Target, subunit IIA of a PTS sugar transporter from Bacillales: MLPLSEEVIRLDADAESPIDAIRIAGNLLVQAGKVELAYVESMVQAFQELGAYFVIAPGIALPHSRPDETVKEVCLSLVRLNQPVVFGHPKNDPVQLVCAIAGVDKKAHIQMLRSLASILSDEAKLNEIMRATTADHVLSTMQHS

Starting design, a 63-residue minibinder: MNEYIELEFDGEIFYIEEDEGGFYYVRPEPDDNFILFSLYLEGDKTDEKIKKKAKKILEHILR

Backbone model:
């Protein structure tokens, strides 16, 4: 079961840039007390240095950074953008769904990414997430494996 | 038949597979649908350059 709750879901976000989108998704985790602000800045720095390596499927970005003491517990956020954002990925742009991910160690980090990618690769589940109007709809879709 | 480049990182093996035109997916398991991250290279696409870029990403996300 993914550690997702209403407080880390946002279905109506407007992002001005890929960095803004990363910060919107990461700041939900900060506000929930799950990561420190430095974790969000590490994700932004990773994007600036390495590019859109976390845009792993059409329209989907999974920003993340190394597990370290700035991650207080395994967590993720889910942000749907009102207008898609170009991250600079040659194949999977533009991005409309942004999920920031944080793991407390390498194993938890990879397992979280695997679990989320499995759900988002299910076309029916992805379509439900993209049309949802409430956080409860998203939670039901994500928890029904 | 899967053709991939193996990359050892911190005692673990990662698998790099070309999709198209300098675009690569990196997976922690062979024959798995899970993509950990992707990368793109323009120009000279030697195994050495591909591994170097993948290693830099792994260092940031796992180390």
């Amino acid at each position: 079961m993914l550690p997702l709750s209403e407080e880390v879901i946002r279905l109506d976000a407007d992002a001005e840039s890929p960095i803004d989108a990363i910060r919107i998704a990461g700041n939900l985790l900060v506000q929930a007390g799950k990561v420190e602000l430095a974790y969000v800045e590490s994700m932004v720095q990773a994007f600036q240095e390495l590019g859109a390596y976390f845009v792993i499927a059409p329209g989907i970005a999974l920003p993340h950074s190394r597990p370290d003491e700035t991650v207080k517990e395994v967590c993720l956020s889910l942000v749907r953008l009102n207008q898609p954002v170009v991250f600079g990925h040659p194949k999977n742009d533009p991005v409309q769904l942004v999920c920031a991910i944080a793991g407390v160690d390498k194993k938890a980090h990879i397992q979280m990414l695997r679990s989320l990618a499995s759900i988002l690769s299910d076309e029916a589940k992805l379509n439900e997430i993209m049309r949802a109007t409430t956080a409860d709809h998203v939670l039901s879709t994500m928890q029904h494996s | 038949m899967n053709e991939y480049i193996e990359l050892e990182f911190d005692g673990e093996i990662f698998y790099i597979e070309e999709d198209e035109g300098g675009f690569y997916y990196v997976r922690p398991e062979p024959d798995d649908n899970f993509i950990l991250f992707s990368l793109y290279l323009e120009g000279d696409k030697t195994d050495e350059k591909i591994k170097k870029k993948a290693k830099k990403i792994l260092e940031h996300i796992l180390r």

The site on the target combined helices and loops. Its Tyr53 paired with the binder's fourth strand, while its Ala46, Leu50 and Arg66 met the binder's helix. To one side lay a target loop carrying His89, Pro90 and Lys91, and to the other a target helix presenting Ile110, Leu113, Arg114 and Ala117. All structures and effects described here were computed, and none was measured by experiment.

## Step 1: Leu36Ile and His60Leu

The binder's Leu36, in the fourth strand, only grazed the target's Ile56, His64, Ile110 and Leu113. Its His60, in the helix, lay against the target's Ala46 and Leu50 and made a backbone hydrogen bond to Arg66.

The modelled interaction became far weaker, and the starting design was kept. No reliable binding arrangement emerged, so the contacts could not show which change was responsible.

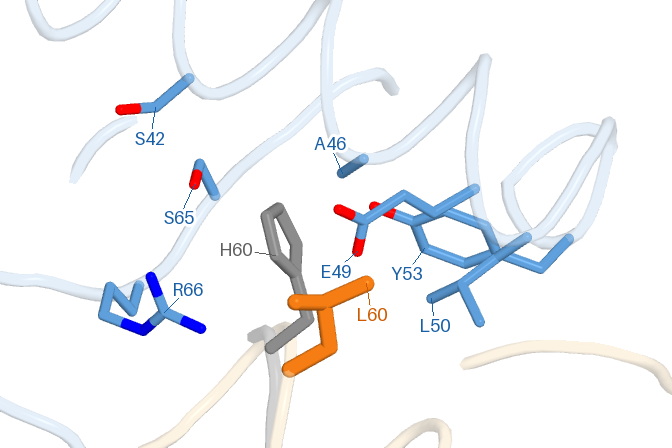
His60Leu near the target's Ala46, Leu50 and Arg66, with the old side chain in gray, the new one in orange and target residues in blue. Throughout, dashed lines are the polar contacts of just the one model drawn; the description keeps to bonds found in a majority of the models.

## Step 2: Tyr40Val

The binder's Tyr40, in the fourth strand, rested on the target's Pro90.

Valine was predicted to stabilize the complex, and this became the best design so far. It still touched Pro90, although the binder's Glu59 lost its backbone hydrogen bond to the target's Arg66. A small, β-branched residue may have suited the strand while supplying enough nonpolar surface for the proline.

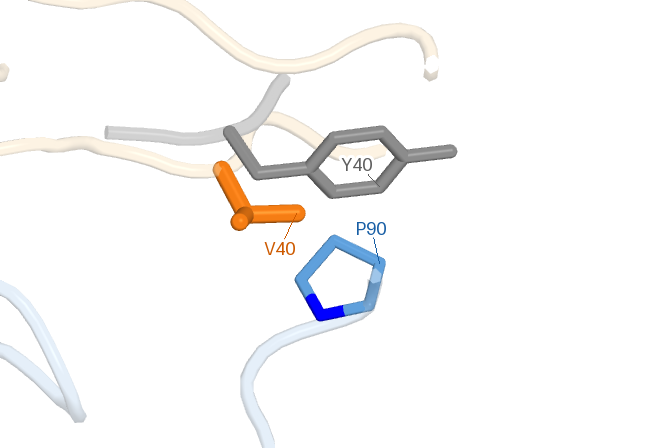
Tyr40Val beside the target's Pro90.

## Step 3: Phe23Leu and Arg63Gln

In the binder's third strand, Phe23 lay against the target's His89, Pro90 and Lys91. The binder's last residue, Arg63, brushed the target's Arg66.

Predicted affinity increased, and both changes were carried forward. Each new residue kept the partners of the old one. Leucine may have fitted the target loop better than a rigid ring, but this step alone could not separate the changes.

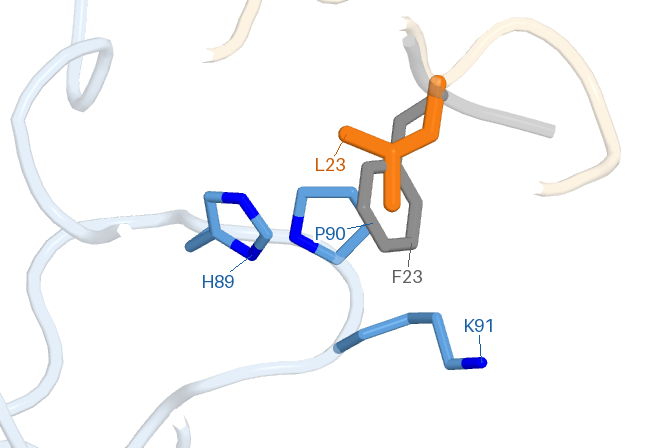
Phe23Leu against the target's His89, Pro90 and Lys91.

## Step 4: Phe34Leu

From a binder loop, Phe34 covered the target's Leu113, Arg114 and Ala117.

With leucine the modelled interaction weakened, so phenylalanine stayed. Leu34 reached Leu113 and Arg114 but not Ala117, suggesting that the larger ring was needed to span this face of the target helix. A new backbone hydrogen bond from the binder's His60 to the target's Arg66 did not compensate.

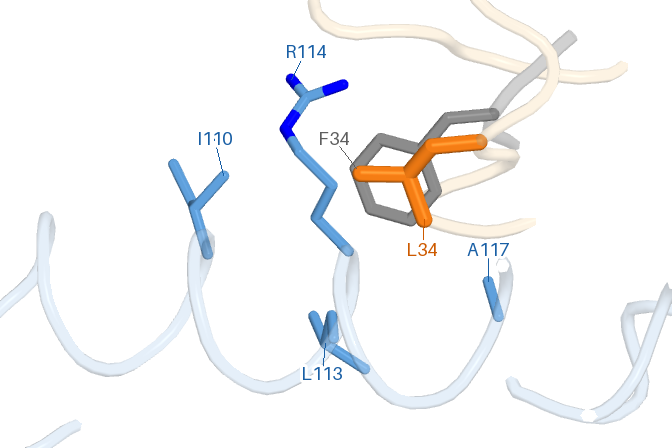
Phe34Leu beside the target's Leu113, Arg114 and Ala117.

## Step 5: Gln63Arg

This change restored the binder's original last residue, where Gln63 had only slight contact with the target's Arg66.

Predicted affinity was essentially unchanged, and glutamine remained. Arginine made the same marginal contact, which pointed to Leu23 as the source of the gain in step 3.

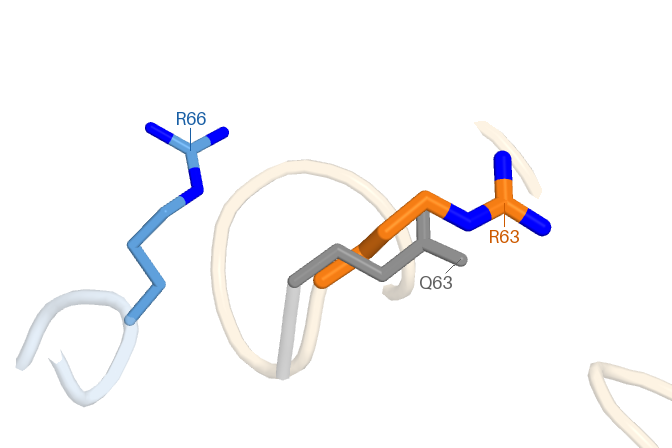
Gln63Arg near the target's Arg66.

## Step 6: Phe34Met and Phe37Leu

The binder's Phe34 spanned the target's Leu113, Arg114 and Ala117, and its Phe37, in the fourth strand, leaned on the target's Tyr53.

The pair was predicted to destabilize the complex greatly and was dropped. Met34 missed Ala117, as leucine had, while Leu37 still touched Tyr53. The binder's His60 traded a hydrogen bond to the target's Ser65 for a backbone one to Arg66. Losing aromatic surface at both positions was a plausible cause, with each share unknown.

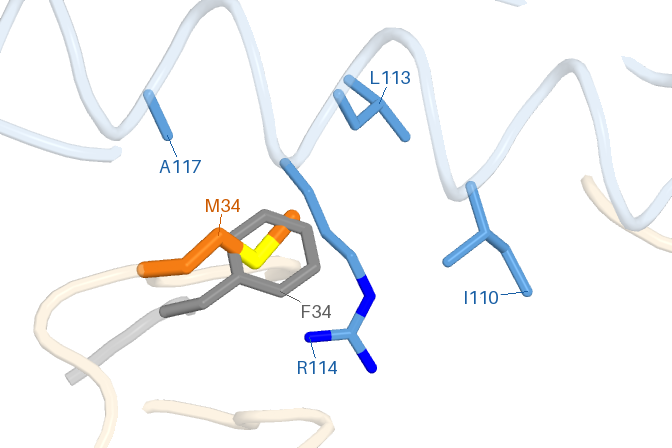
Phe34Met beside the target's Leu113, Arg114 and Ala117.

## Step 7: Leu36Phe, Ile57His and Gln63Arg

The binder's Leu36 sat loosely near the target's Ile56, His64, Ile110 and Leu113. Its helical Ile57 contacted the target's Leu50 and Tyr53, and its Gln63 grazed the target's Arg66.

The modelled interaction grew stronger, and all three changes entered the best design so far. Phe36 settled against the target's His64, His109, Ile110 and Leu113, while His57 and Arg63 kept their predecessors' partners. The binder's His60 now touched the target's Glu49 and bonded to Ser65 through backbone, and the binder's Ile61 gained a main-chain hydrogen bond with the target's Arg66. The ring at 36 probably filled space that leucine had left empty, though its effect was not separated from that of His57.

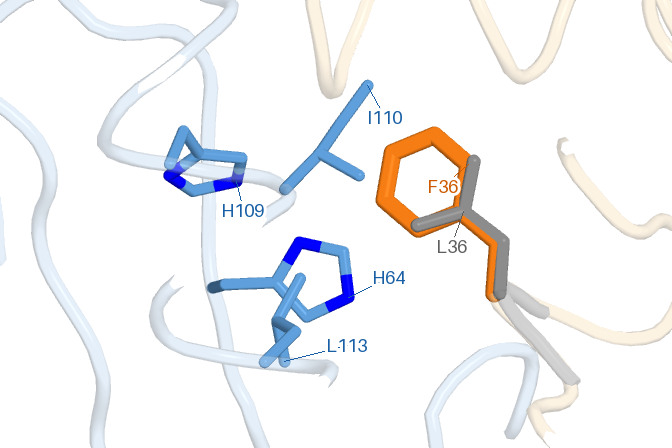
Leu36Phe among the target's His64, His109, Ile110 and Leu113.

## Step 8: Asp10His and Leu23Glu

Asp10, in a binder loop, formed a salt bridge with the target's Lys106. The binder's Leu23 lay along the target's His89, Pro90 and Lys91.

Predicted affinity fell sharply, and neither change was kept. His10 found no stable partner, and Glu23 lost His89 without forming a salt bridge to Lys91. The binder's Phe36 and Val40 also lost contact with the target's His109 and Pro90, respectively. Either the missing charge pair or a carboxylate in a nonpolar contact could have been responsible.

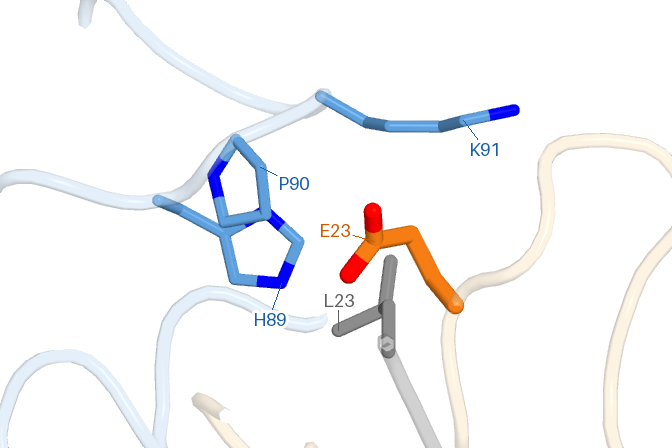
Leu23Glu near the target's His89, Pro90 and Lys91.

## Step 9: Glu12Asp and Ser38Thr

Glu12, in the binder's second strand, had no lasting target contact. The binder's Ser38 made a main-chain hydrogen bond with the target's Tyr53 and also bonded to His89.

The modelled interaction held about level, and the pair was not adopted. Thr38 preserved both bonds, and Asp12 formed a salt bridge with the target's Lys106. The loss of the bond between the binder's Ile61 and the target's Arg66 may have offset that gain.

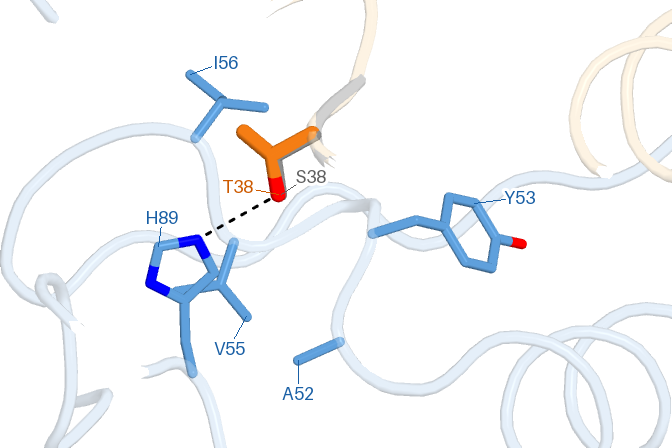
Ser38Thr beside the target's Tyr53, Ile56 and His89.

## Step 10: Leu23Met, Phe37Tyr and Arg63Phe

The binder's Leu23 touched the target's His89, Pro90 and Lys91, its Phe37 met the target's Tyr53, and its Arg63 brushed the target's Arg66.

A large predicted destabilization followed, and the changes were discarded. Met23 lost His89, Tyr37 stayed on Tyr53, and Phe63 moved onto the target's Lys106. Despite new contacts from the binder's His60 and Leu62, its Phe36 lost the target's His64 and His109, and its Val40 lost Pro90. The fit seemed broadly disturbed, and no single change could be blamed.

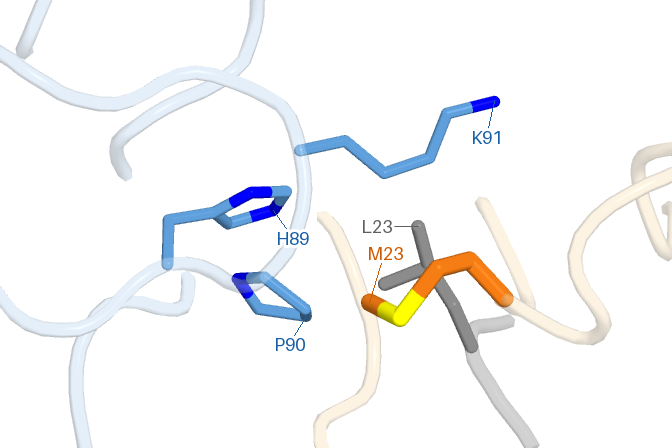
Leu23Met near the target's His89, Pro90 and Lys91.

## Step 11: Glu29Asp and Lys53Ala

Glu29, in a binder loop, only skimmed the target's Arg114. Lys53, in the binder's helix, had no persistent partner on the target.

There was no appreciable shift in predicted affinity, and the original residues stayed. Asp29 remained marginal and Ala53 made no steady contact, so both positions appeared peripheral.

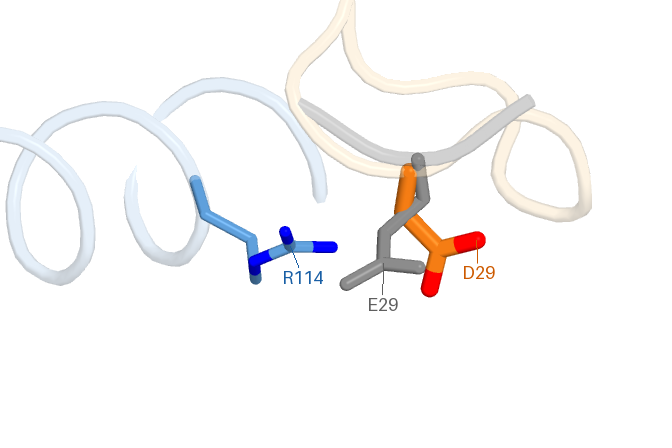
Glu29Asp near the target's Arg114.

## Step 12: Leu23Phe

This change returned the starting residue to binder position 23, where leucine contacted the target's His89, Pro90 and Lys91.

The modelled interaction became much weaker, so leucine was retained. Phe23 touched the same residues, but the binder's distant His60 lost its backbone hydrogen bonds to the target's Ser65 and Arg66. The local contacts did not explain the loss, although the ring may have shifted how the whole binder sat.

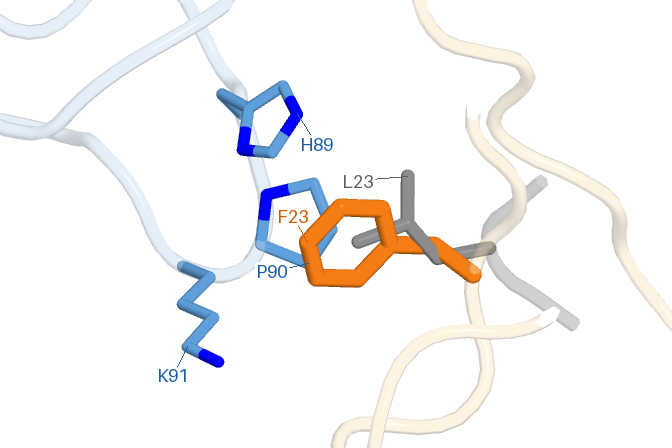
Leu23Phe against the target's His89, Pro90 and Lys91.

## Step 13: Ser38Thr

The binder's Ser38, hydrogen-bonded to the target's Tyr53 and His89, was now changed alone.

Threonine was predicted to leave stability about the same, and serine stayed. Both bonds survived, though the binder's His60 slipped off the target's Ala46. Either small hydroxyl residue apparently served.

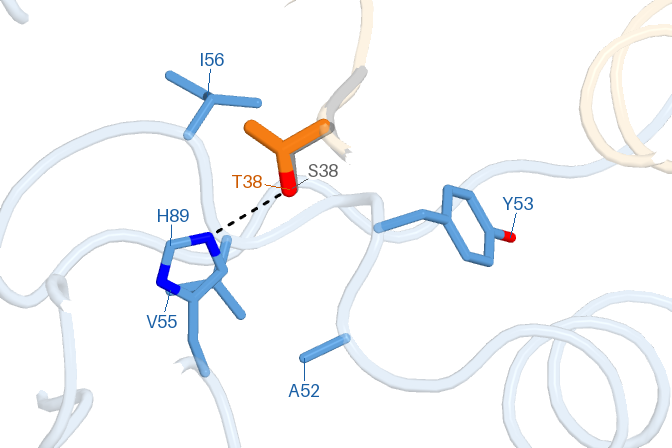
Ser38Thr near the target's Tyr53 and His89.

## Step 14: Asp19Met, Ser38Thr and Val40His

Asp19, in the binder's second strand, formed a salt bridge with the target's Lys91. The binder's Ser38 bonded to the target's Tyr53 and His89, and its Val40 touched Pro90.

Predicted affinity hardly moved, and the set was not kept. Met19 had no steady partner, Thr38 added contact with the target's Ile56, and His40 stayed on Pro90. The binder's Leu23 lost Pro90, while its Tyr25 gained a hydrogen bond to Lys91 that perhaps made up for the salt bridge.

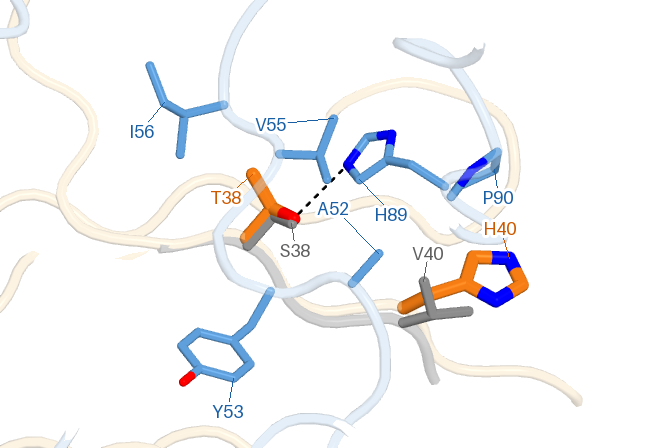
Ser38Thr and Val40His near the target's Tyr53, Ile56, His89 and Pro90.

## Step 15: Glu12Asp

The binder's Glu12, which lacked a stable target partner, was changed by itself.

The modelled interaction was neither stronger nor weaker, and glutamate remained. As in step 9, Asp12 paired with the target's Lys106 while the binder's Ile61 lost its bond to the target's Arg66. A further salt bridge may have added little where the binder's Asp10 already engaged that lysine.

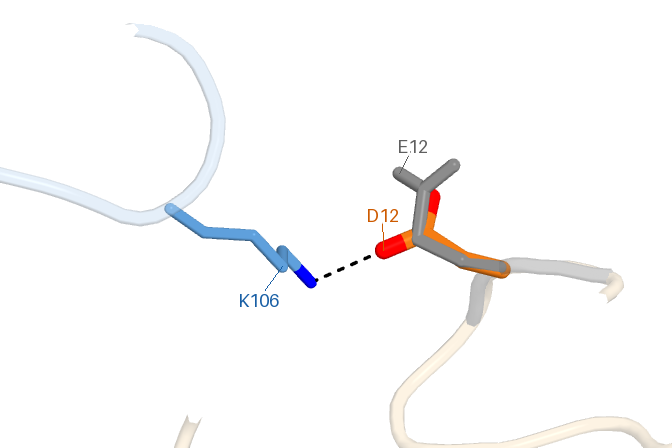
Glu12Asp beside the target's Lys106.

## Step 16: Phe14Tyr, Ser38Thr and Glu59Arg

Phe14, in the binder's second strand, rested on the target's Ile110. The binder's Ser38 bonded to the target's Tyr53 and His89, and its helical Glu59 made a backbone hydrogen bond to the target's Arg66.

Predicted stability stayed much as before, and the best design so far stood. Thr38 and Arg59 kept those bonds, but Tyr14 only grazed Ile110. The binder's Phe36 lost the target's His109, and its His60 lost Ala46 and Ser65. The contacts did not explain why these losses cost so little.

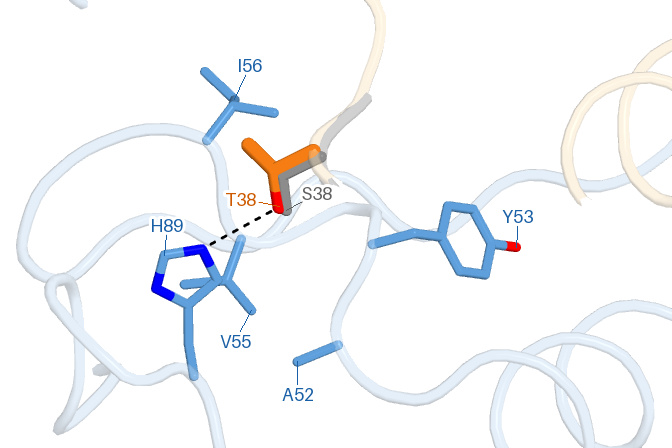
Ser38Thr beside the target's Tyr53 and His89.

## Step 17: Ile61Val

Near the end of the binder's helix, Ile61 lay against the target's Tyr53 and His64 and made a main-chain hydrogen bond with Arg66.

Valine decreased predicted affinity and was not adopted. It still touched Tyr53 and His64, but the hydrogen bond disappeared. Because steps 9 and 15 had lost that bond without a net penalty, poorer filling by the shorter side chain probably contributed.

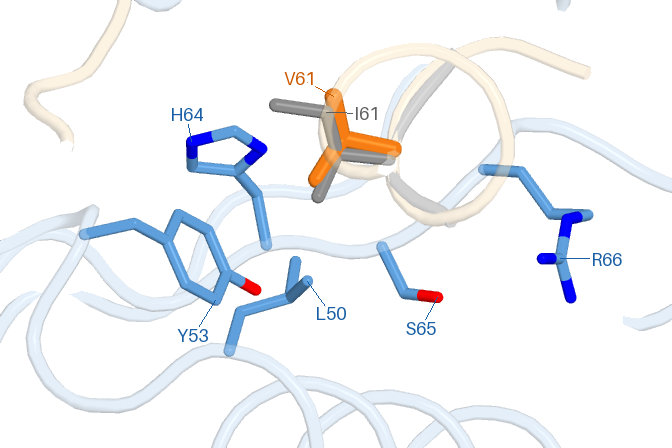
Ile61Val among the target's Tyr53, His64 and Arg66.

## Step 18: Glu59Arg

The binder's Glu59 reached the target's Arg66 through a backbone hydrogen bond.

Reversing its charge left the modelled interaction about the same, and glutamate was kept. The bond persisted, presumably because it did not depend on this side chain, while the binder's His60 lost the target's Ala46.

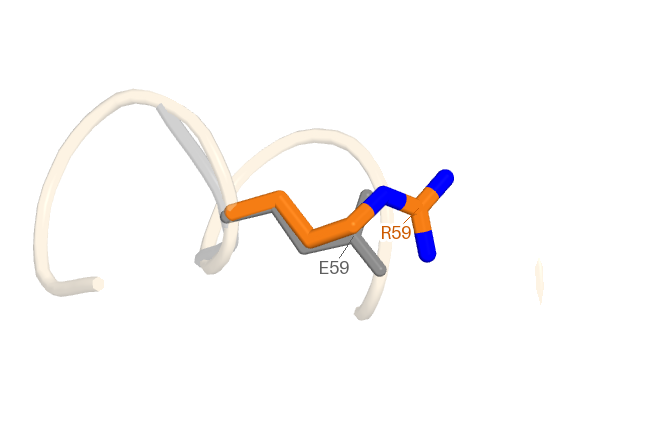
Glu59Arg, with no target residue close enough to be drawn.

## Step 19: Asp19Phe

The binder's Asp19 was salt-bridged to the target's Lys91.

Predicted affinity was little affected, and aspartate stayed. Phe19 lay against Lys91 instead, and the binder's His60 again lost the target's Ala46. Together with step 14, this suggested that the salt bridge was replaceable.

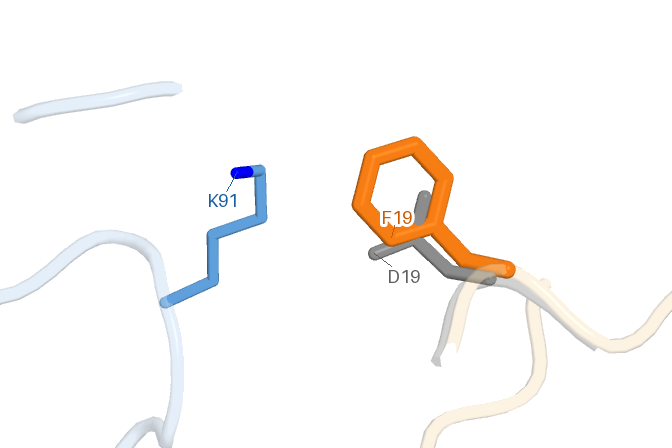
Asp19Phe beside the target's Lys91.

## The final design

The best design overall came from step 7 and differed from the start by Phe23Leu, Leu36Phe, Tyr40Val and Ile57His. Its predicted affinity was far higher, and its interface was modelled with confidence.

Final sequence: MNEYIELEFDGEIFYIEEDEGGLYYVRPEPDDNFIFFSLVLEGDKTDEKIKKKAKKHLEHILR

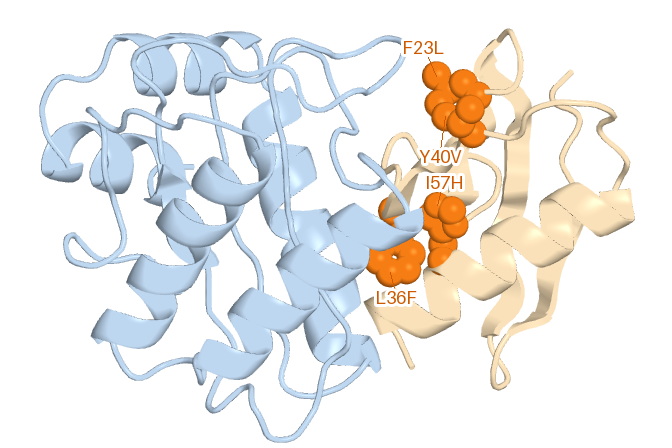
The final complex, with the target in pale blue, the binder in pale orange and side chains that differ from the start as orange spheres.

Against the target helix running from His109 to Ala117, the predictions favored aromatic bulk: phenylalanine at binder position 34, to reach Ala117, and probably at 36, to fill the space beside His64. Against the target's His89 to Lys91 loop, they favored compact nonpolar residues, with leucine rather than phenylalanine at binder position 23 and valine rather than tyrosine at 40.

Around the target's Tyr53, the favored design used the binder's Phe37, His57 and Ile61, with serine or threonine at 38 to bond to the target's His89. The binder's His60 and Ile61 made backbone hydrogen bonds to the target's Ser65 and Arg66 region, and its Asp10 and Asp32 paired with the target's Lys106 and Arg114. Binder positions 12, 19, 29, 53 and 59 tolerated the changes tried, as did 63 between arginine and glutamine.

The predictions argued most directly against shrinking binder residues 34 or 61 and against restoring the ring at 23. Combinations that replaced the binder's Asp10, Phe37 or His60, or put glutamate or methionine at 23, were strongly disfavored, although those changes were never tested alone.